# Mutating a minibinder against Baculoviral IAP repeat-containing protein 5

The target was Baculoviral IAP repeat-containing protein 5.

Target sequence: MPGGDGGDIGMGAPALPPAWQPFLKDHRVSTFKNWPFLEGCACTPERMAEAGFIHCPTENEPDLAQCFFCFKELEGWEPDDDPIEEHKKHSSGCAFLSVKKRFEELTLGEFLKLDRERAKNKIEALEQNEKVSSQIQGGKQRDFLFKEKTDV

Starting binder: QIYDPSTLRFYKMLRIMRKMIREGKSEEEIKKFFEEELSDFIEFLKRLKDEFPDEFIKEMIEEVKEEEQ

Predicted starting complex, target first:
Amino acid sequence: MPGGDGGDIGMGAPALPPAWQPFLKDHRVSTFKNWPFLEGCACTPERMAEAGFIHCPTENEPDLAQCFFCFKELEGWEPDDDPIEEHKKHSSGCAFLSVKKRFEELTLGEFLKLDRERAKNKIEALEQNEKVSSQIQGGKQRDFLFKEKTDV
Amino acid sequence: QIYDPSTLRFYKMLRIMRKMIREGKSEEEIKKFFEEELSDFIEFLKRLKDEFPDEFIKEMIEEVKEEEQ
């Protein structure tokens, strides 16, 4: 039913973990819709995806991008920004930045180890968002863990 | 709990496969179980380096045998 169940198309078949699709670079590239920085820019969708980002636009934050692995959110992108350098600067501890292998070069064991770390990062990100929401209940929002890169 | 339902299902299926190995099921029986229960995962996992599922299943069999030493 349209708008009713919100996802009733599953039909009982096994489904992939939704968090596994972003491990594929092609999937990350596909998330970039209406992205303003194309040919000639340093932060093209291809280069954003190579750095681990997915596009997560909102009405107020049309260029919001998030690393699929460490969940760091960055906005305020400019044409000459290098996505890998911005990722390192704002989330230097992200283990995805240390992975030198393409996805096709990982063994299943290596992939599952990365996925376990991703899951831990997800929990940490959710806990931090809960704290930030508590702090800004009477004021501003989104100045902390998910800081944008505009203040360089 | 840090895993979504699909991830929990995948790890549950791996646990069942390890149990099948301890019960002495053949490599073919284990492969058939994986293909039947985890068919959606196969296309994704085949993109990995391993000769999945054959090499992965052989490694699991060796791991279980070593754990019983």

All structures and effects on binding described here were computed, not measured.

## Arg9Ile + Leu48Met

In the starting binder, Arg9 only grazed target Pro14, whereas Leu48, in a loop, sat against target Phe103, Leu106, Leu108 and Phe111. The mutant Arg9Ile + Leu48Met behaved in the predictions as a severely compromised binder and was dropped.

It could not be placed reliably on the target. A flexible methionine may fit that hydrophobic patch less well than a branched leucine, but the loss of the arginine could also have mattered.

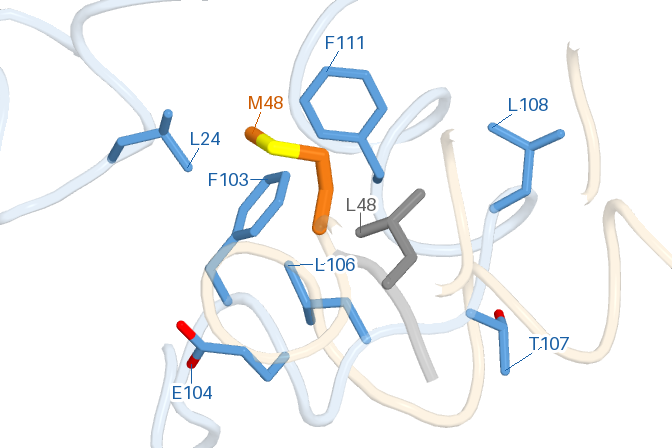
Leu48Met overlaid on the earlier pose, with the old side chain in gray, the new one in orange, and target residues including Phe103, Leu106, Leu108 and Phe111 in blue. In every panel, a dashed line is a polar contact in that particular model; only those that persist from model to model count as bonds in the text.

## Gln1Ile + Phe10Val

The binder's Gln1 had no lasting contact, while Phe10, in helix 1, lay against target Trp20 and Leu112. There was reason to expect that Gln1Ile + Phe10Val would make binding neither appreciably stronger nor weaker, and the starting design was retained.

Ile1 stayed free, and Val10 reached target Trp20 but not Leu112. Some packing was lost elsewhere, but binder Tyr3 gained a hydrogen bond to target Asp115, and binder Asp4 one to the backbone of target Ala19. These gains may have offset the losses.

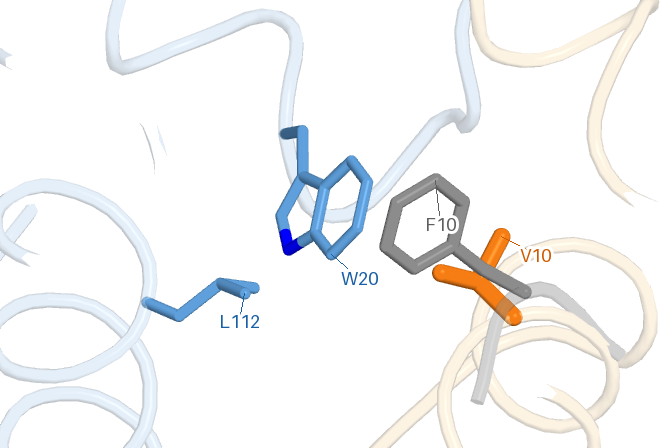
Phe10Val beside target Trp20 and Leu112.

## Ile2Leu

Ile2, in the binder's N-terminal loop, rested on target Ala119 and Ile123. Predicted binding under Ile2Leu was essentially preserved, and the mutation was not taken forward.

Leu2 made no persistent contact, while binder Phe56 picked up target Leu112. The packing at position 2 therefore seemed dispensable.

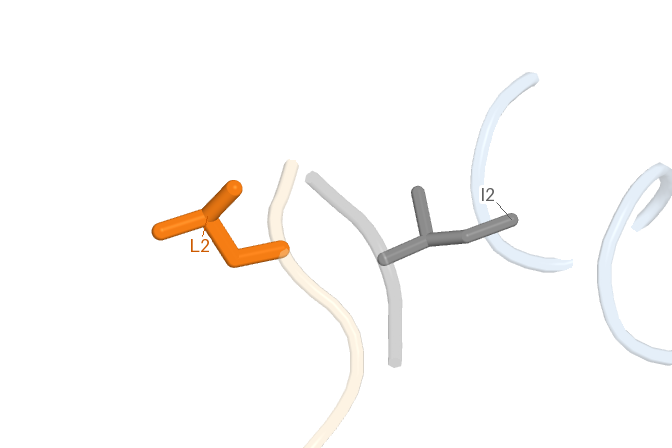
Ile2Leu, with the old binder overlaid on the new pose and no target residue near enough to draw.

## Asp4Leu + Phe56Leu

The binder's loop residue Asp4 lay against target Pro17 and Pro18, and Phe56, in helix 4, touched target Leu108. Asp4Leu + Phe56Leu was modelled as a much poorer binder and was discarded.

No dependable complex emerged. The mutant lost both a carboxylate and an aromatic ring at the interface, and either change could have been responsible.

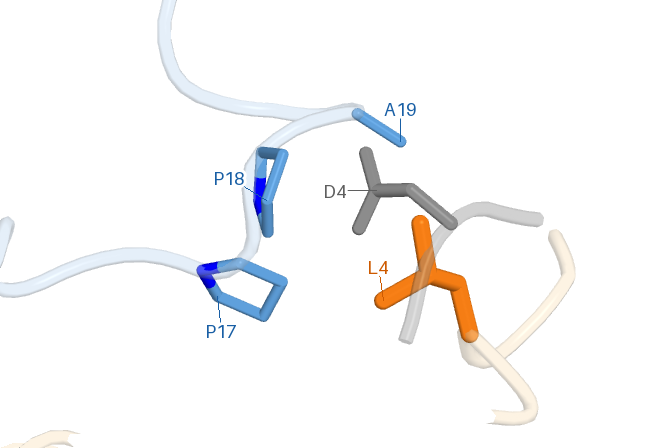
Asp4Leu with target Pro17, Pro18 and Ala19.

## Ser6Val + Phe44Tyr

Ser6, in binder helix 1, touched target Pro17. Phe44, in helix 3, was surrounded by target Leu16, Trp20, Leu24, Phe103 and Phe111. Ser6Val + Phe44Tyr was expected to make binding far weaker, so the starting design stayed.

The mutant's position on the target was uncertain. I would suspect the tyrosine hydroxyl, which is costly to bury among nonpolar side chains, although a β-branched valine could also have disturbed helix 1.

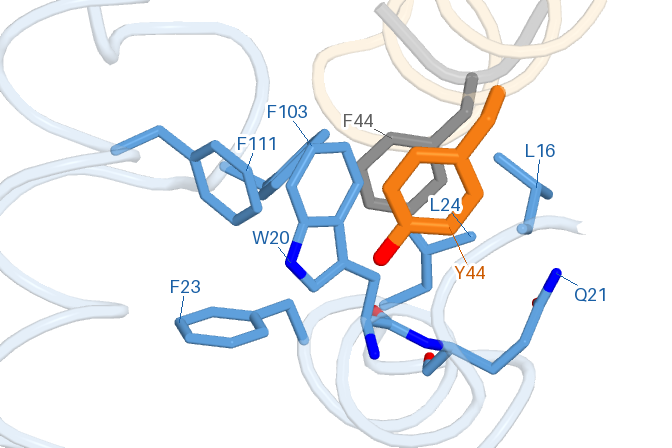
Phe44Tyr overlaid on the earlier pose, among target residues including Leu16, Trp20, Leu24, Phe103 and Phe111.

## Asp4Ile + Lys49Asn

Binder Asp4 met target Pro17 and Pro18. Lys49, in another binder loop, formed main-chain hydrogen bonds with the backbone of target Glu104 and Leu106 and leaned on Glu105. Computed binding under Asp4Ile + Lys49Asn was severely impaired, and neither mutation was kept.

There was no trustworthy pose to inspect. Asparagine can in principle make the same backbone bonds, but its conformational preferences differ from lysine's. This pair could not separate such an effect from the loss of the aspartate.

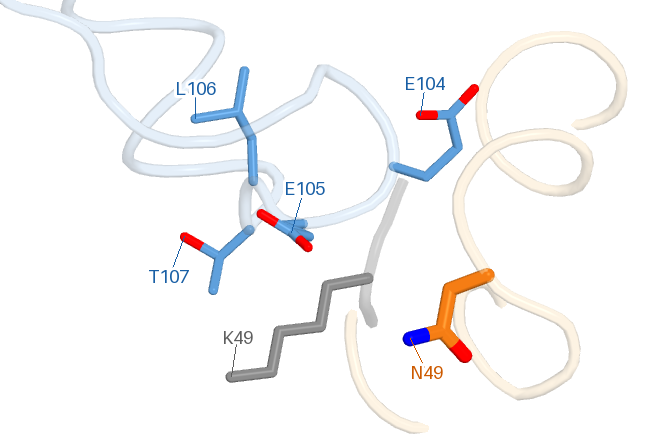
Lys49Asn overlaid on the earlier pose, alongside target Glu104, Glu105, Leu106 and Thr107.

## Tyr3Trp

Tyr3, in the binder's N-terminal loop, packed against target Ala119. In the calculations, Tyr3Trp behaved much like the best design so far and did not replace it.

The indole found no stable partner, while binder Lys49 gained a contact with target Thr107. As at position 2, the original packing appeared to contribute little.

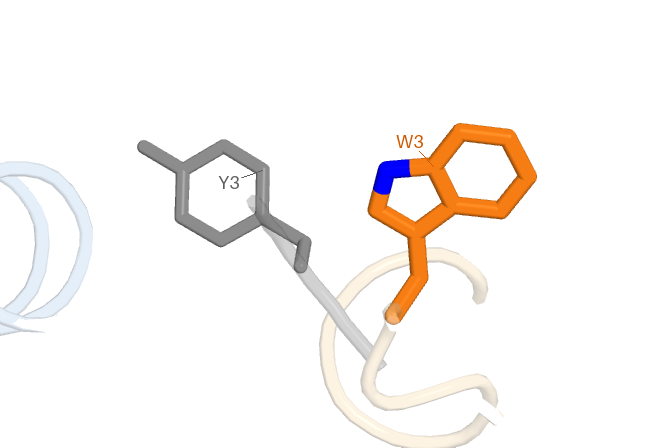
Tyr3Trp, with the old binder superposed on the new pose and no target residue within drawing range.

## Asp4Ile

Binder Asp4, next to target Pro17 and Pro18, was now changed alone. There was reason to expect much weaker binding from Asp4Ile, and it was rejected.

Again no binding mode could be assigned with confidence. This mutation was thus enough to account for the result of Asp4Ile + Lys49Asn, leaving the asparagine's effect unknown. Together with the leucine mutant, it suggested that position 4 needs a small polar or acidic side chain, perhaps to cap helix 1 or to reach the target backbone.

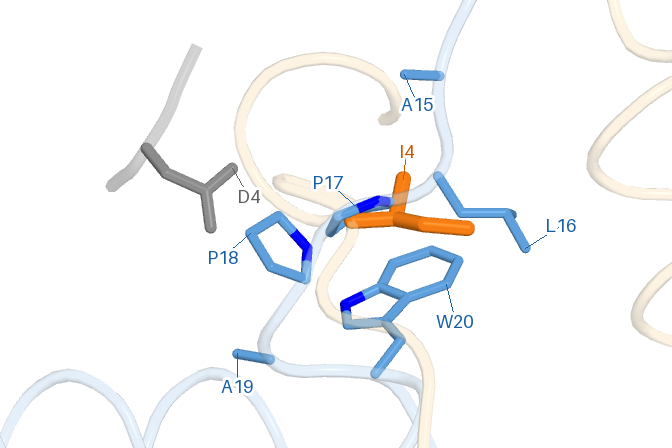
Asp4Ile overlaid on the earlier pose, beside the target segment from Ala15 to Trp20.

## Tyr11Glu

Tyr11, in binder helix 1, lay on target Leu112. Predicted binding under Tyr11Glu was greatly impaired, and the tyrosine stayed.

The mutant had no well-defined place on the target. Glutamate would offer little to a leucine and would bring negative charge near target Asp115, both plausible penalties.

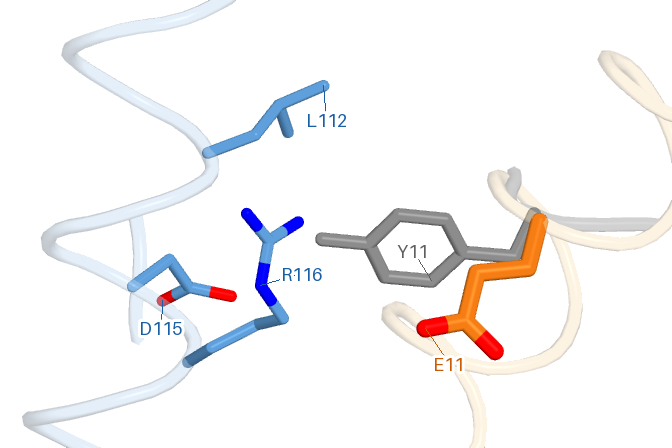
Tyr11Glu overlaid on the earlier pose, with target Leu112, Asp115 and Arg116.

## Leu45Phe + Phe52Pro

Leu45, in binder helix 3, only brushed target Trp20 and Leu108, and the binder's loop residue Phe52 also contacted Leu108. Leu45Phe + Phe52Pro behaved computationally as an improved binder and became the best design so far.

Phe45 now packed against both Trp20 and Leu108, and Pro52 kept the Leu108 contact. Binder Tyr3 gained a hydrogen bond to target Asp115, while binder Thr7 and Phe56 reached target Trp20 and Gly109, respectively. The larger ring probably filled space that leucine left open, and proline may have stiffened the loop, but neither mutation was tested alone.

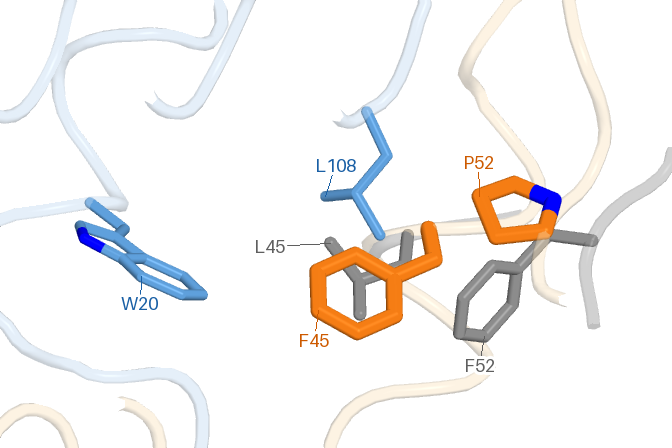
Leu45Phe + Phe52Pro with target Trp20 and Leu108.

## Leu14Glu

Leu14, in binder helix 1, made only glancing contact with target Leu112. Leu14Glu was expected to weaken binding sharply relative to the new best design and was not retained.

No credible pose was obtained. So light a contact hardly explains the size of the effect. The leucine may support the binder's own core, or a charge may be poorly tolerated at the edge of the hydrophobic interface.

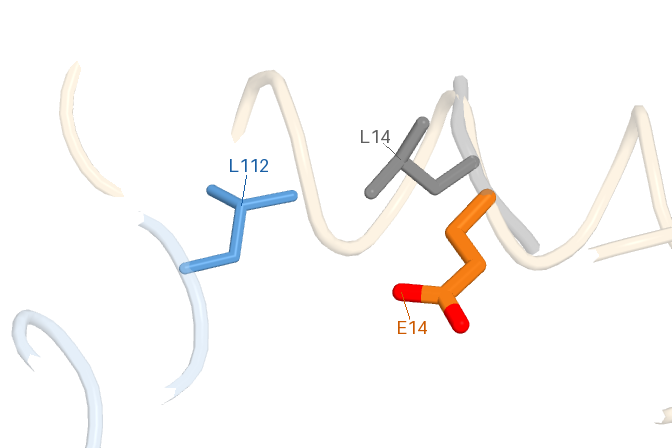
Leu14Glu overlaid on the earlier pose, near target Leu112.

## Phe56Val

Phe56, in binder helix 4, by now covered target Leu108, Gly109 and Leu112. Modelled binding under Phe56Val was badly impaired, so the phenylalanine remained.

Val56 made no steady contact, and the binder shifted. New contacts formed, including binder Phe45 with target Phe111, but binder Phe44 lost target Phe103 and Phe111, and binder Arg47 also lost Phe103. Valine was presumably too short to brace this side of the interface.

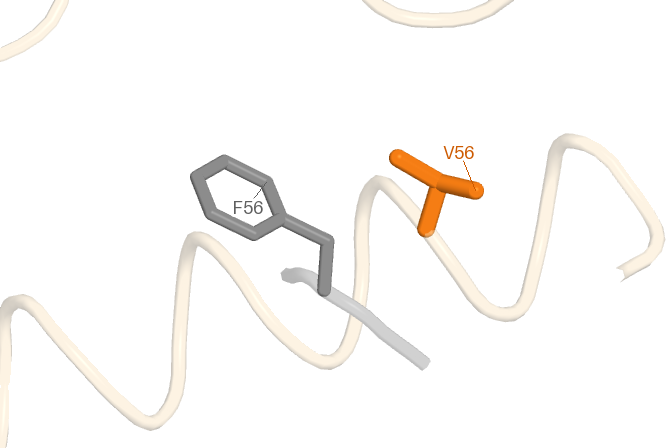
Phe56Val, with the old binder overlaid on the new pose and no target residue close enough to show.

## Leu48Gln

Binder Leu48 was nestled against target Phe103, Leu106 and Leu108. Leu48Gln came out of the predictions as a heavily compromised binder and was set aside.

Its placement was unreliable. Glutamine is close to leucine in size, so the likely cost was putting a polar amide into a nonpolar patch. The earlier methionine mutant hinted that shape matters too, though it carried a second mutation.

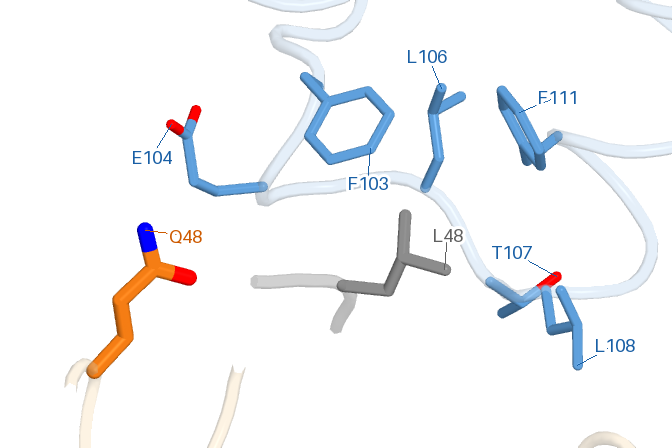
Leu48Gln overlaid on the earlier pose, with target residues including Phe103, Leu106, Leu108 and Phe111.

## Ile2Val + Phe10Pro

Binder Ile2 touched target Ala119 and Ile123, and binder Phe10 bridged target Trp20 and Leu112. There was reason to expect that Ile2Val + Phe10Pro would make binding far weaker, and the pair was dropped.

No convincing complex was found. Since position 2 had tolerated leucine and position 10 valine, proline was the likelier cause: lacking a backbone NH, it could have distorted helix 1.

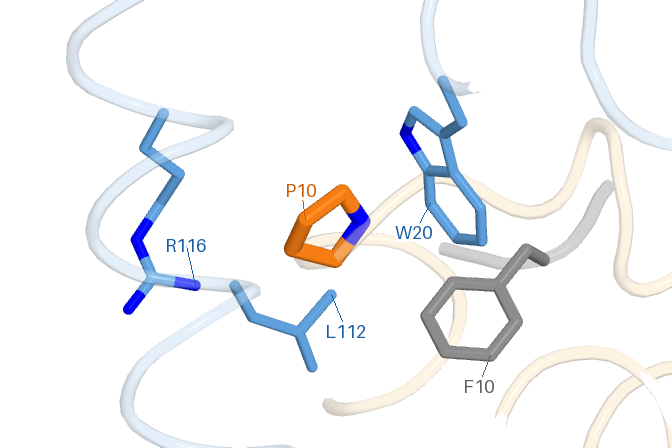
Phe10Pro overlaid on the earlier pose, with target Trp20, Leu112 and Arg116.

## Pro53Ile

Pro53, at the start of binder helix 4, had no regular contact with the target. Predicted binding under Pro53Ile was improved, and the mutation joined Leu45Phe + Phe52Pro in the best design so far.

Ile53 did not engage the target either. Binder Asp50 lost its contact with target Thr107 and its hydrogen bond to the backbone of Leu108, and binder Pro52 also left Leu108. The contacts did not explain the gain, though replacing one of two consecutive prolines may have relaxed the backbone.

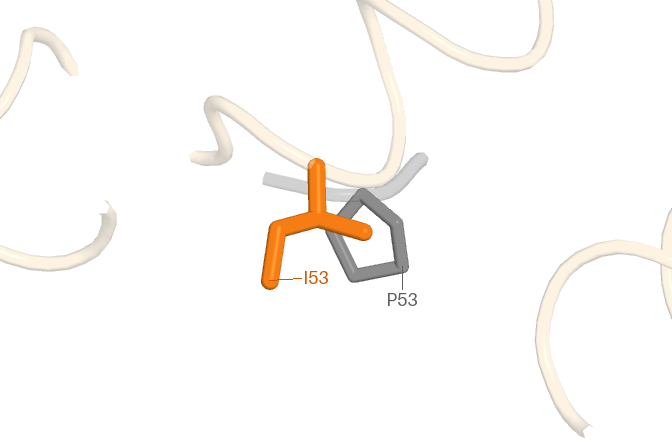
Pro53Ile, with no target residue near enough to draw.

## Met60Leu

Met60, further along binder helix 4, likewise lacked a steady target contact. Met60Leu behaved as a better binder in the calculations and was carried forward.

Leu60 remained off the interface. Binder Asp4 lost target Pro17 but hydrogen-bonded to the backbone of Ala19, and binder Phe34 and Glu51 reached target Leu108 and Thr107, respectively. A salt bridge from binder Arg47 to target Glu104 disappeared. The benefit was probably indirect, perhaps through repacking of the binder's helices.

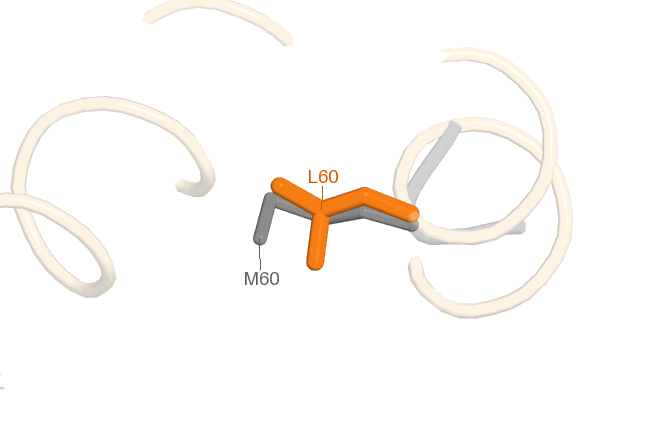
Met60Leu, with the old binder superposed on the new pose and no target residue in drawing range.

## Phe10Trp

Binder Phe10 still spanned target Trp20 and Leu112. Phe10Trp was expected to make binding much weaker and was not adopted.

Trp10 kept both partners, but the binder moved. Its Asp4 lost the hydrogen bond to target Ala19, while its Thr7 and Tyr11 came away from target Trp20 and Leu112, respectively. The indole was apparently too bulky, keeping its own contacts at its neighbours' expense.

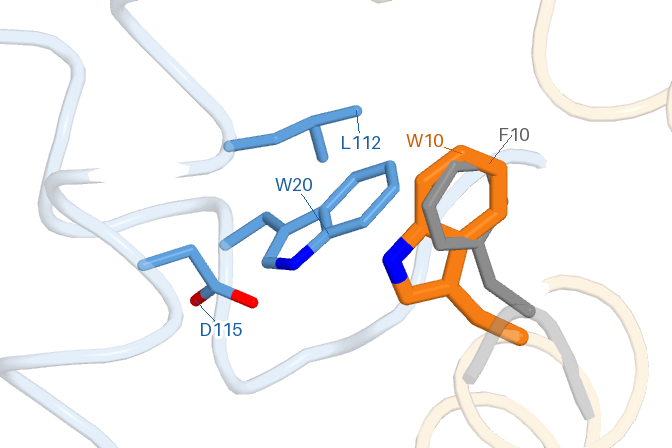
Phe10Trp, with the old binder overlaid on the new pose beside target Trp20, Leu112 and Asp115.

## Leu45Phe + Phe52Pro + Pro53Ile + Met60Leu

The best design overall carried these four mutations. It was predicted to be a far better binder than the starting design, and its interface was modelled with confidence.

Final binder: QIYDPSTLRFYKMLRIMRKMIREGKSEEEIKKFFEEELSDFIEFFKRLKDEPIDEFIKELIEEVKEEEQ

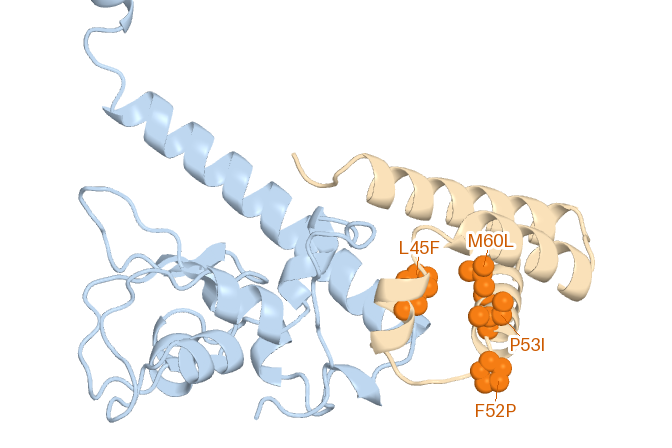
The whole final complex, with the target in pale blue, the binder in pale orange, and side chains that differ from the start as orange spheres.

## What this target wants from a binder

The predictions favored close hydrophobic packing over target Trp20, Leu24, Phe103, Leu108, Phe111 and Leu112. The binder supplied it mainly through phenylalanines at 10, 44, 45 and 56, tyrosine at 11 and leucine at 48. Polar contacts bordered this patch: binder Asp4 bonded to the backbone of target Ala19, binder Tyr3 and Tyr11 to target Asp115, and the main chain of binder Lys49 to that of target Glu104 and Leu106.

Away from the interface, the predictions preferred isoleucine at binder position 53 and leucine at 60, while positions 1 to 3 appeared fairly permissive. They argued against glutamate at 11 or 14, a polar amide at 48, a branched hydrophobic residue at 4, a short side chain at 56 and a larger ring at 10. Proline at 10 and tyrosine at 44 also looked risky, although each was seen only alongside another mutation.